One residue stands out on this surface: a glutamate at the end of a β-strand, the only acidic side chain in the site. Around it lie exposed strand backbone, an asparagine, an arginine and greasy patches of valine, isoleucine and proline. The target is a CheW-like domain-containing protein from Gammaproteobacteria; CheW itself is an adaptor in bacterial chemotaxis signaling. The binder is a four-helix miniprotein of 85 residues.

Structures and outcomes alike are computed, not measured: each effect comes from comparing how a structure prediction model rates the interface with and without the mutations.

Target: MNTQWVNFEIAGEDYCLTVDDIQEILNYETPTPVPGSSPEVTGILNVRGEVVTVLSGRRLLDLKEKEPETAWRIITMQSHGVYYGLIVDGVNEMIEINLDKLETAPSTGAVSTSELILGTYHHKDRLIIALDLSRYVEFA

Starting design: MTFREKVELFMKAVGEKGITDKKEAKAYMKEVAKENGISERDVNAAAPFVYAFLYYRSEGLTIKQAADKTLKVLSKVIDEVDRDN

Predicted complex (target, then binder):
């Protein structure tokens, strides 16, 4: 079965999220910090009157921090009554993924890691990591 | 109710109950929301501000001081929308 996904980059690695969860893709703007937030929460944005919690993709995936760049985007998503944004280094293209060819990611022993990664997919000459962030919003 | 009013309601409820734990606070917010016809979407949107309130309380601020500081943060996010209303 083939489904539509958006391919994006974080720290030089390729990731993807299902189109079904995505609301829009915004140019990066600095979120308003909110004290006491979880480490992966960069802050809050107002997107056309809607309050959106913004997550750092780098922090969420335990990757090296970096200063914002022009190519950075915020992918806004809605899942299980939660409207949130994900900061990514850049957005590439929409791709079609054959779910039968999705390889199961190895267990790392960490619950949060196994709940974020749906699997890996070979697309042309690239390895793309398919994410499922719905479980993160259920536990947050 | 405006979103600001919902956040104020949640901070008052959590503060009066003496709740200091984030998980306990969110659970209580869901109860308060059910009683007041507030959607789960708004509970989830309000949670970061209630967590900020709890953070300020943990720093030694009174309930009033913590609520006031939290509302200043909220105003930075929604100030333009409030002016139109």

The glutamate is E50. In the starting design, the binder's helix 3 faces it with R41, while helix 4 runs past the target's T32, I44 and N46.

## Variant 1

Problem: The starting design takes K22I, F49W, V73F and V81Q. Binder K22 hydrogen-bonds to the backbone of target G36, F49 packs against I44 and V51, V73 grazes T32, P33 and V34, and V81 packs against N46. What happens?

Solution: The predicted effect is strongly negative, and the starting design stays the best. The model finds no reliable placement for the variant, so new contacts can't be read. Losing the charged K22 and enlarging F49 may both hurt, but four mutations came together and none can be singled out.

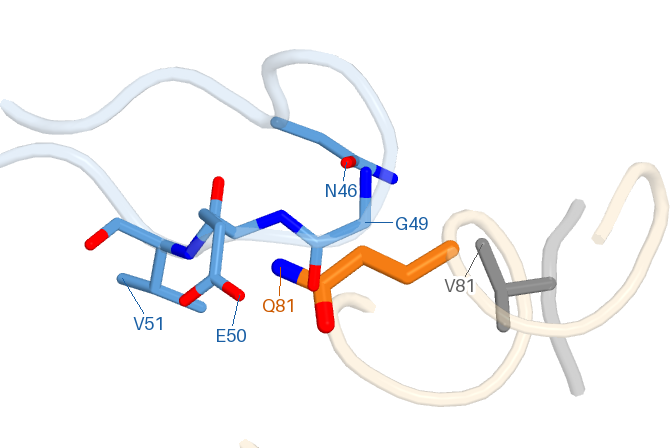
Close-up of V81Q, with the old side chain gray, the new one orange and target residues N46, G49, E50 and V51 blue. Throughout, dashed lines are the polar contacts of just the one model drawn; only those that persist from model to model count as bonds in the text.

## Variant 2

Problem: The starting design takes A45N, A52V, K72E and E80Q. Binder A45 lightly touches target V51 and A52 packs against P35; K72 and E80 have no steady contact. Does this set help?

Solution: Predicted binding is stronger, and all four mutations are carried forward. N45 now hydrogen-bonds to the backbone of target G49 and V51, V52 reaches V34 as well as P35, and Q80 hydrogen-bonds to T32. E72 still touches nothing. The pose also shifts: R41 gains the G49 backbone, while F3, K22 and K26 lose their contacts. A likely contributor is the polar amide of N45, which alanine lacks, though the credit is shared.

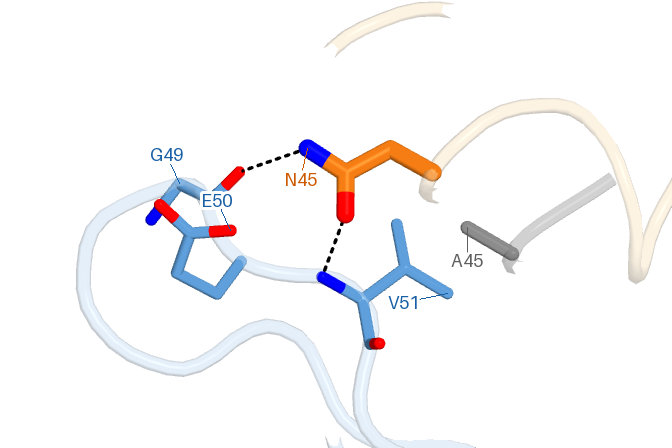
Close-up of A45N with target residues G49, E50 and V51.

## Variant 3

Problem: The best design so far takes N45D, F49Y, Y56F and D84Y. N45 holds the backbone of target G49 and V51, F49 packs against I44 and V51, Y56 packs against P35, and D84 is free of the target. Can these small changes of polarity and charge be absorbed?

Solution: Predicted affinity is far lower, and the best design is unchanged. The model gives no dependable pose. One plausible factor is D45, which would bring a negative charge near target E50, but the other mutations may matter as much.

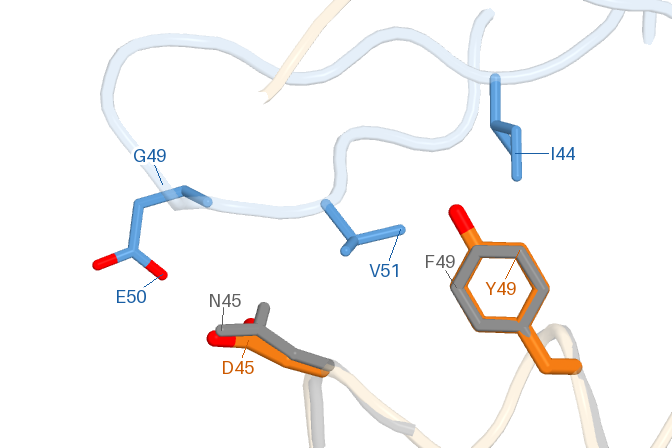
Close-up of N45D and F49Y, laid onto the earlier design's pose, with target residues I44, G49, E50 and V51.

## Variant 4

Problem: The best design so far takes F3N, N45R, Y51L and D84S. N45 makes its two backbone hydrogen bonds, Y51 packs against target A140, and F3 and D84 touch nothing steadily. Would an arginine facing E50 pay off?

Solution: This variant is predicted to bind much more weakly, so it is dropped. R45 does form a salt bridge with target E50 and keeps the G49 backbone bond, and S84 gains a hydrogen bond to N46. But the bond to the V51 backbone goes, R41 loses its own bond to G49, and L51 only brushes A140. The new charge pair apparently doesn't make up for the losses across the set.

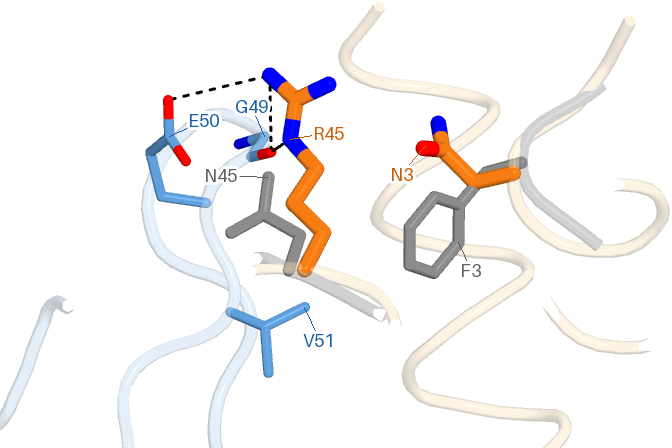
Close-up of N45R and F3N with target residues G49, E50 and V51.

## Variant 5

Problem: The best design so far takes N45F, V73L, Q80Y and R83S. N45 bonds to the target backbone, V73 packs against P35, Q80 hydrogen-bonds to T32, and R83 is idle. Can greasy bulk replace polar contacts?

Solution: The predicted effect is strongly negative; the best design stands. F45 packs against target E50, V51 and Y83, yet its side chain cannot hydrogen-bond to the backbone as N45 did. L73 makes only light contact, Y80 loses T32, and S83 remains idle. The lost polar contacts probably contribute, in unknown shares.

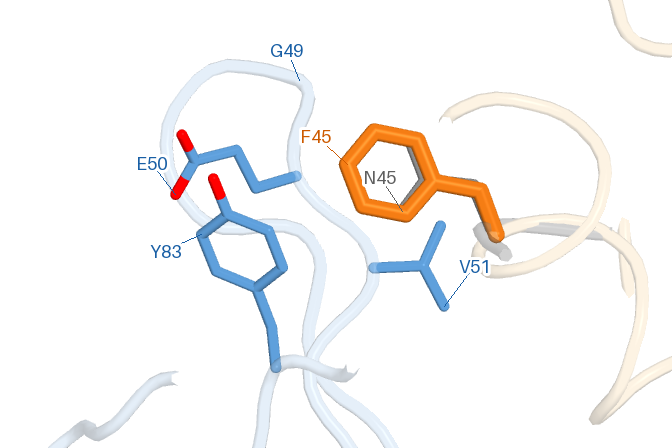
Close-up of N45F with target residues G49, E50, V51 and Y83.

## Variant 6

Problem: The best design so far takes F3Y alone. F3, on helix 1, has no steady contact with the target. Does adding a hydroxyl matter?

Solution: Predicted binding is weaker, and F3 is kept. Y3 lightly touches target V51, which looks like a small gain, so the contacts don't explain the result.

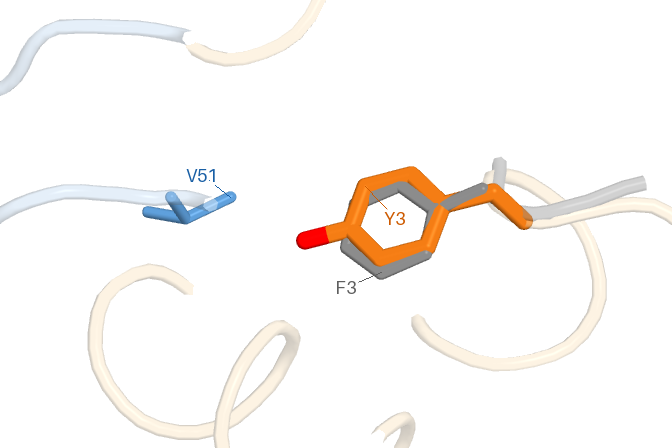
Close-up of F3Y with target residue V51.

## Variant 7

Problem: The best design so far takes R41M, N45Y, I78A and R83Q. R41 forms a salt bridge with target E50 and bonds to the G49 backbone, N45 bonds to the backbone of G49 and V51, I78 grazes N46, and R83 is idle. What follows?

Solution: It is predicted to bind far more weakly, and the best design remains. No trustworthy pose emerges. Methionine carries no charge to pair with E50, a likely part of the loss, but N45Y changes at the same time.

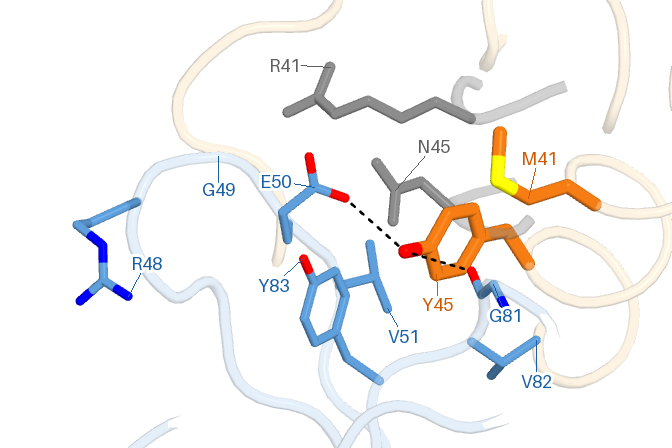
Close-up of N45Y and R41M with target residues R48, G49, E50, V51, G81, V82 and Y83.

## Variant 8

Problem: The best design so far takes only R83E, a full reversal of charge on helix 4. R83 doesn't touch the target. Is the swap felt?

Solution: The predicted effect is neutral, and the mutation is not adopted. E83 makes no steady contact either, which fits a side chain away from the interface.

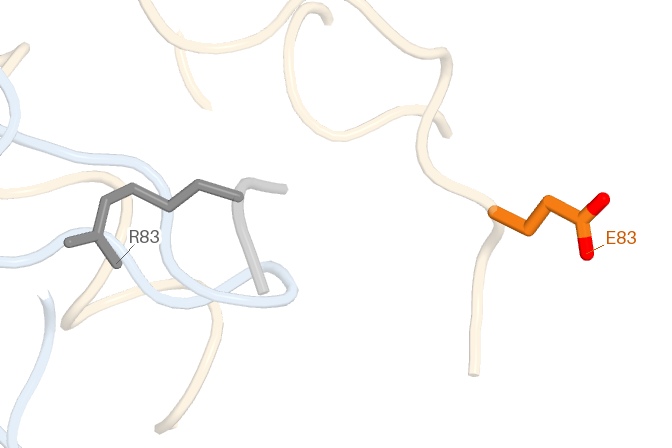
Close-up of R83E, with the old binder laid onto the new pose and no target residue near enough to draw.

## Variant 9

Problem: The best design so far takes R41W, Y56K, V81Y and D82G. R41 pairs with target E50, and Y56 packs against P35; V81 and D82 make no steady contact in this pose. Can the set be tolerated?

Solution: Predicted affinity is much lower, and nothing is carried forward. The modelled pose is too uncertain to read. Tryptophan can't supply arginine's positive charge opposite E50, which may be one cause among four.

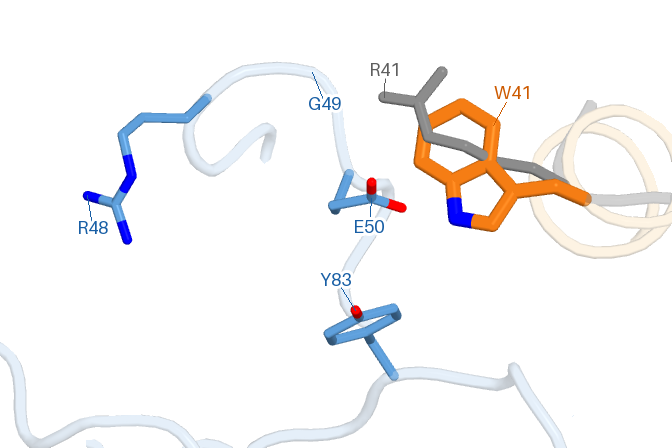
Close-up of R41W, laid onto the earlier design's pose, with target residues R48, G49, E50 and Y83.

## Variant 10

Problem: The best design so far takes D84G alone, removing a side chain near the end of helix 4. D84 has no steady contact with the target. Does it matter?

Solution: Predicted binding is essentially unchanged, and D84 stays. G84 touches nothing either, so no target contact is gained or lost at this position.

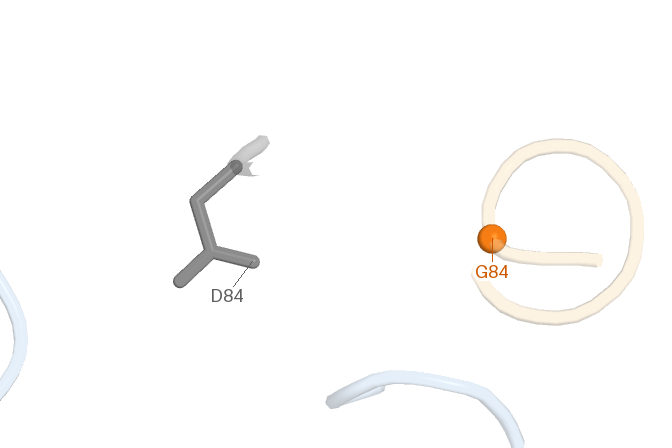
Close-up of D84G, with the old binder laid onto the new pose and no target residue near enough to draw.

## Variant 11

Problem: The best design so far takes N44Q, N45Y, Q80Y and D84Y. N44 hydrogen-bonds to the backbone of target G81, N45 to that of G49 and V51, and Q80 to T32, while D84 is idle. Do three tyrosines and a longer amide fit?

Solution: The predicted effect is strongly negative, leaving the best design in place. The model can't place this variant with confidence. Added bulk at several positions is a reasonable suspect, but no single mutation is isolated.

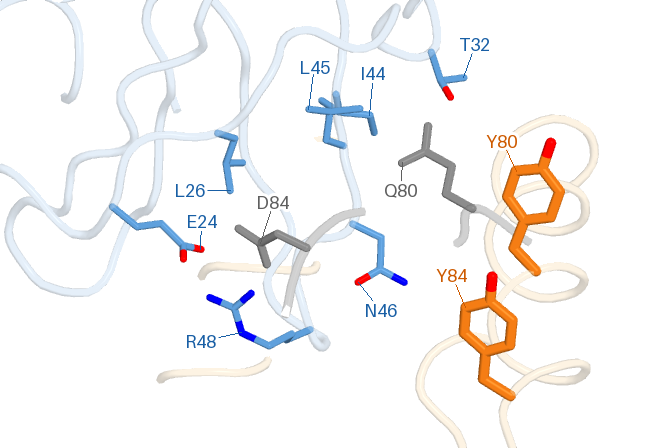
Close-up of Q80Y and D84Y, laid onto the earlier design's pose, with target residues E24, L26, T32, I44, L45, N46 and R48.

## Variant 12

Problem: The best design so far takes K26T, N45D, F49M and R83N. K26 grazes target V82, N45 holds the backbone of G49 and V51, F49 packs against I44 and V51, and R83 is idle. How does it fare?

Solution: Predicted binding is far weaker, and the best design is kept. D45 loses both backbone bonds and sits near E50, where like charges should repel. M49 only grazes I44 and V51, T26 touches nothing, and R41 loses its G49 bond. F3 regains V51, without rescuing the set.

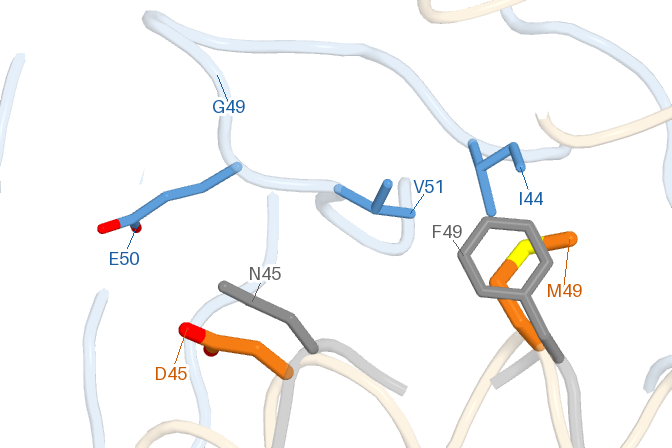
Close-up of N45D and F49M with target residues I44, G49, E50 and V51.

## Variant 13

Problem: The best design so far takes V52F alone. V52, mid-helix 3, packs against target V34 and P35. Is a larger greasy side chain better here?

Solution: No: it is predicted to bind much more weakly, and V52 stays. The pose becomes unreliable. As this is a single mutation, the loss belongs to it, and phenylalanine's extra size is the likely trouble.

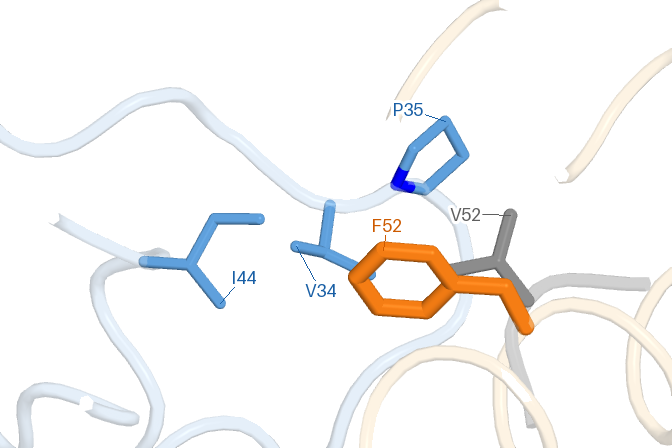
Close-up of V52F with target residues V34, P35 and I44.

## Variant 14

Problem: The best design so far takes P48V alone. P48, on helix 3, packs against target V51. What does valine do in its place?

Solution: Predicted affinity is higher, and P48V is carried forward. V48 packs against target V34 and I44 instead of V51. Nearby, N45 gains packing on E50, Q80 on N46, and D84 a hydrogen bond to N46, while V52 loses V34 and K76 loses T32. Valine's greasy side chain plausibly suits these two greasy neighbors.

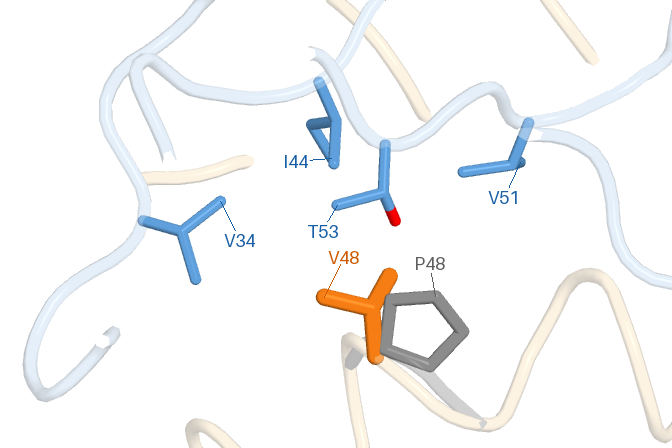
Close-up of P48V with target residues V34, I44, V51 and T53.

## Variant 15

Problem: The best design so far takes D84P alone. D84 now hydrogen-bonds to target N46 and to the G49 backbone, and packs against R48. Is it still dispensable?

Solution: Predicted binding is weaker, so D84 is kept. P84 has no steady contact, N45 no longer packs against E50, nor F49 against V51, though K76 regains T32. Proline's side chain has no polar group to replace the lost hydrogen bonds, a likely reason.

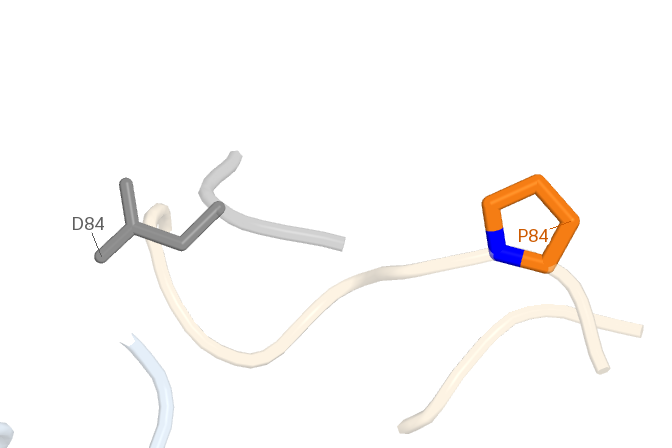
Close-up of D84P, with the old binder laid onto the new pose and no target residue near enough to draw.

## Variant 16

Problem: The best design so far takes K26Y, N44M, L74F and D84N. K26 grazes target V82, N44 bonds to the G81 backbone, L74 lightly touches T32, P33 and I44, and D84 holds N46 and G49. Does more packing compensate?

Solution: The predicted effect is strongly negative, and the set is rejected. F74 packs well against T32, V34, P35 and I44. But M44 keeps only packing on G81, N84 only packing on R48 and G49, Y26 touches nothing, and N45 loses E50. Lost hydrogen bonds probably outweigh the added grease.

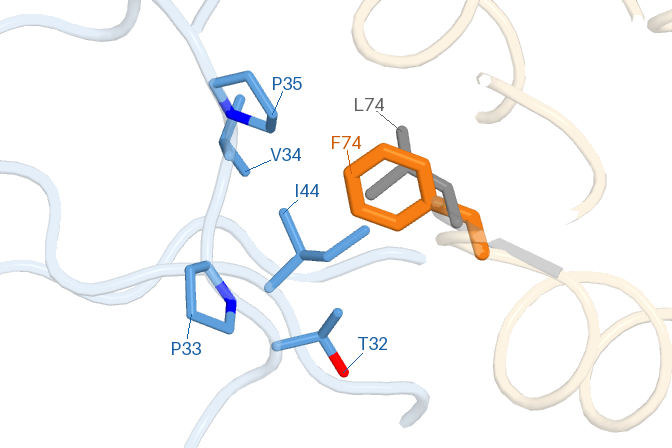
Close-up of L74F with target residues T32, P33, V34, P35 and I44.

## Variant 17

Problem: The best design so far takes Y55R alone. Y55 packs against target P35 and G36. Can a long, charged side chain do the job?

Solution: It is predicted to bind far more weakly, and Y55 stays. R55 packs against G36 and hydrogen-bonds to its backbone, but loses P35. A flat aromatic ring probably suits the proline better than a charged chain.

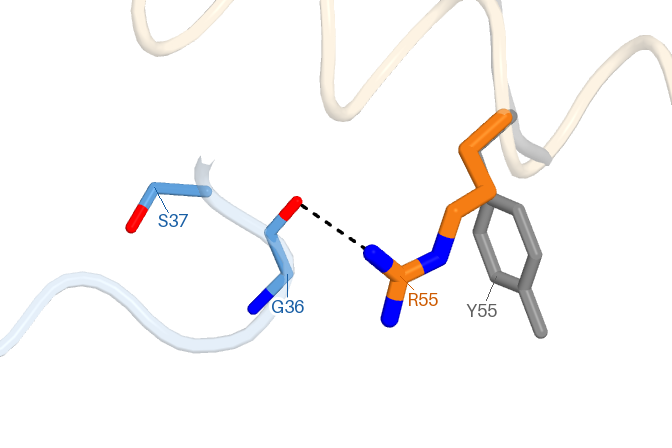
Close-up of Y55R, with the old binder laid onto the new pose and target residues G36 and S37.

## What this target wants

The overall best is the design from Variant 14, carrying A45N, A52V, K72E, E80Q and P48V. It is predicted to bind far more tightly than the starting design; whether it binds in reality is unknown.

Final design: MTFREKVELFMKAVGEKGITDKKEAKAYMKEVAKENGISERDVNNAAVFVYVFLYYRSEGLTIKQAADKTLEVLSKVIDQVDRDN

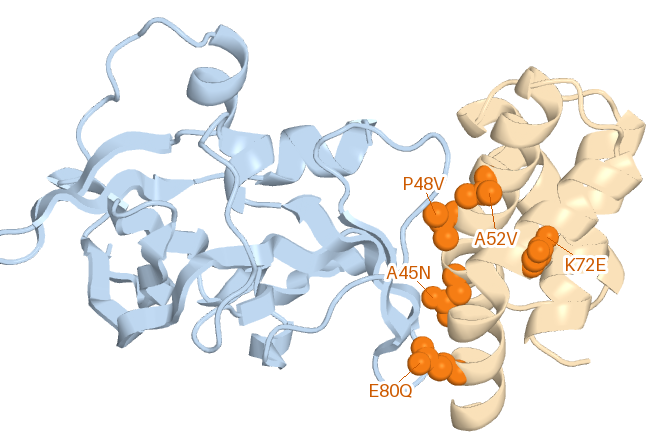
The whole final complex, target pale blue and binder pale orange, with side chains that differ from the start as orange spheres.

The predictions favor a helix 3 that is polar at one end and greasy at the other. Near target E50, they favor arginine at 41 and asparagine at 44 and 45, which reach the backbone of G49, V51 and G81. Aspartate, arginine, phenylalanine and tyrosine at 45 all appear in much weaker variants, though always with other mutations.

Against target V34, P35, I44 and V51, the helix wants fitted greasy side chains: valine at 48 and 52, phenylalanine at 49, tyrosine at 55 and 56. Single mutations support valine over proline at 48, valine over phenylalanine at 52 and tyrosine over arginine at 55. The evidence at 49 and 56 comes only from groups.

On helix 4, valines at 73 and 77 cover P35, T32 and I44, while Q80 and V81 pack against N46. D84 is worth keeping once it reaches N46 and G49; before that, glycine did equally well. Position 83 appears free. What to avoid is extra bulk at 52, negative charge beside E50, and trading backbone hydrogen bonds for grease, the last two being inferences from grouped mutations.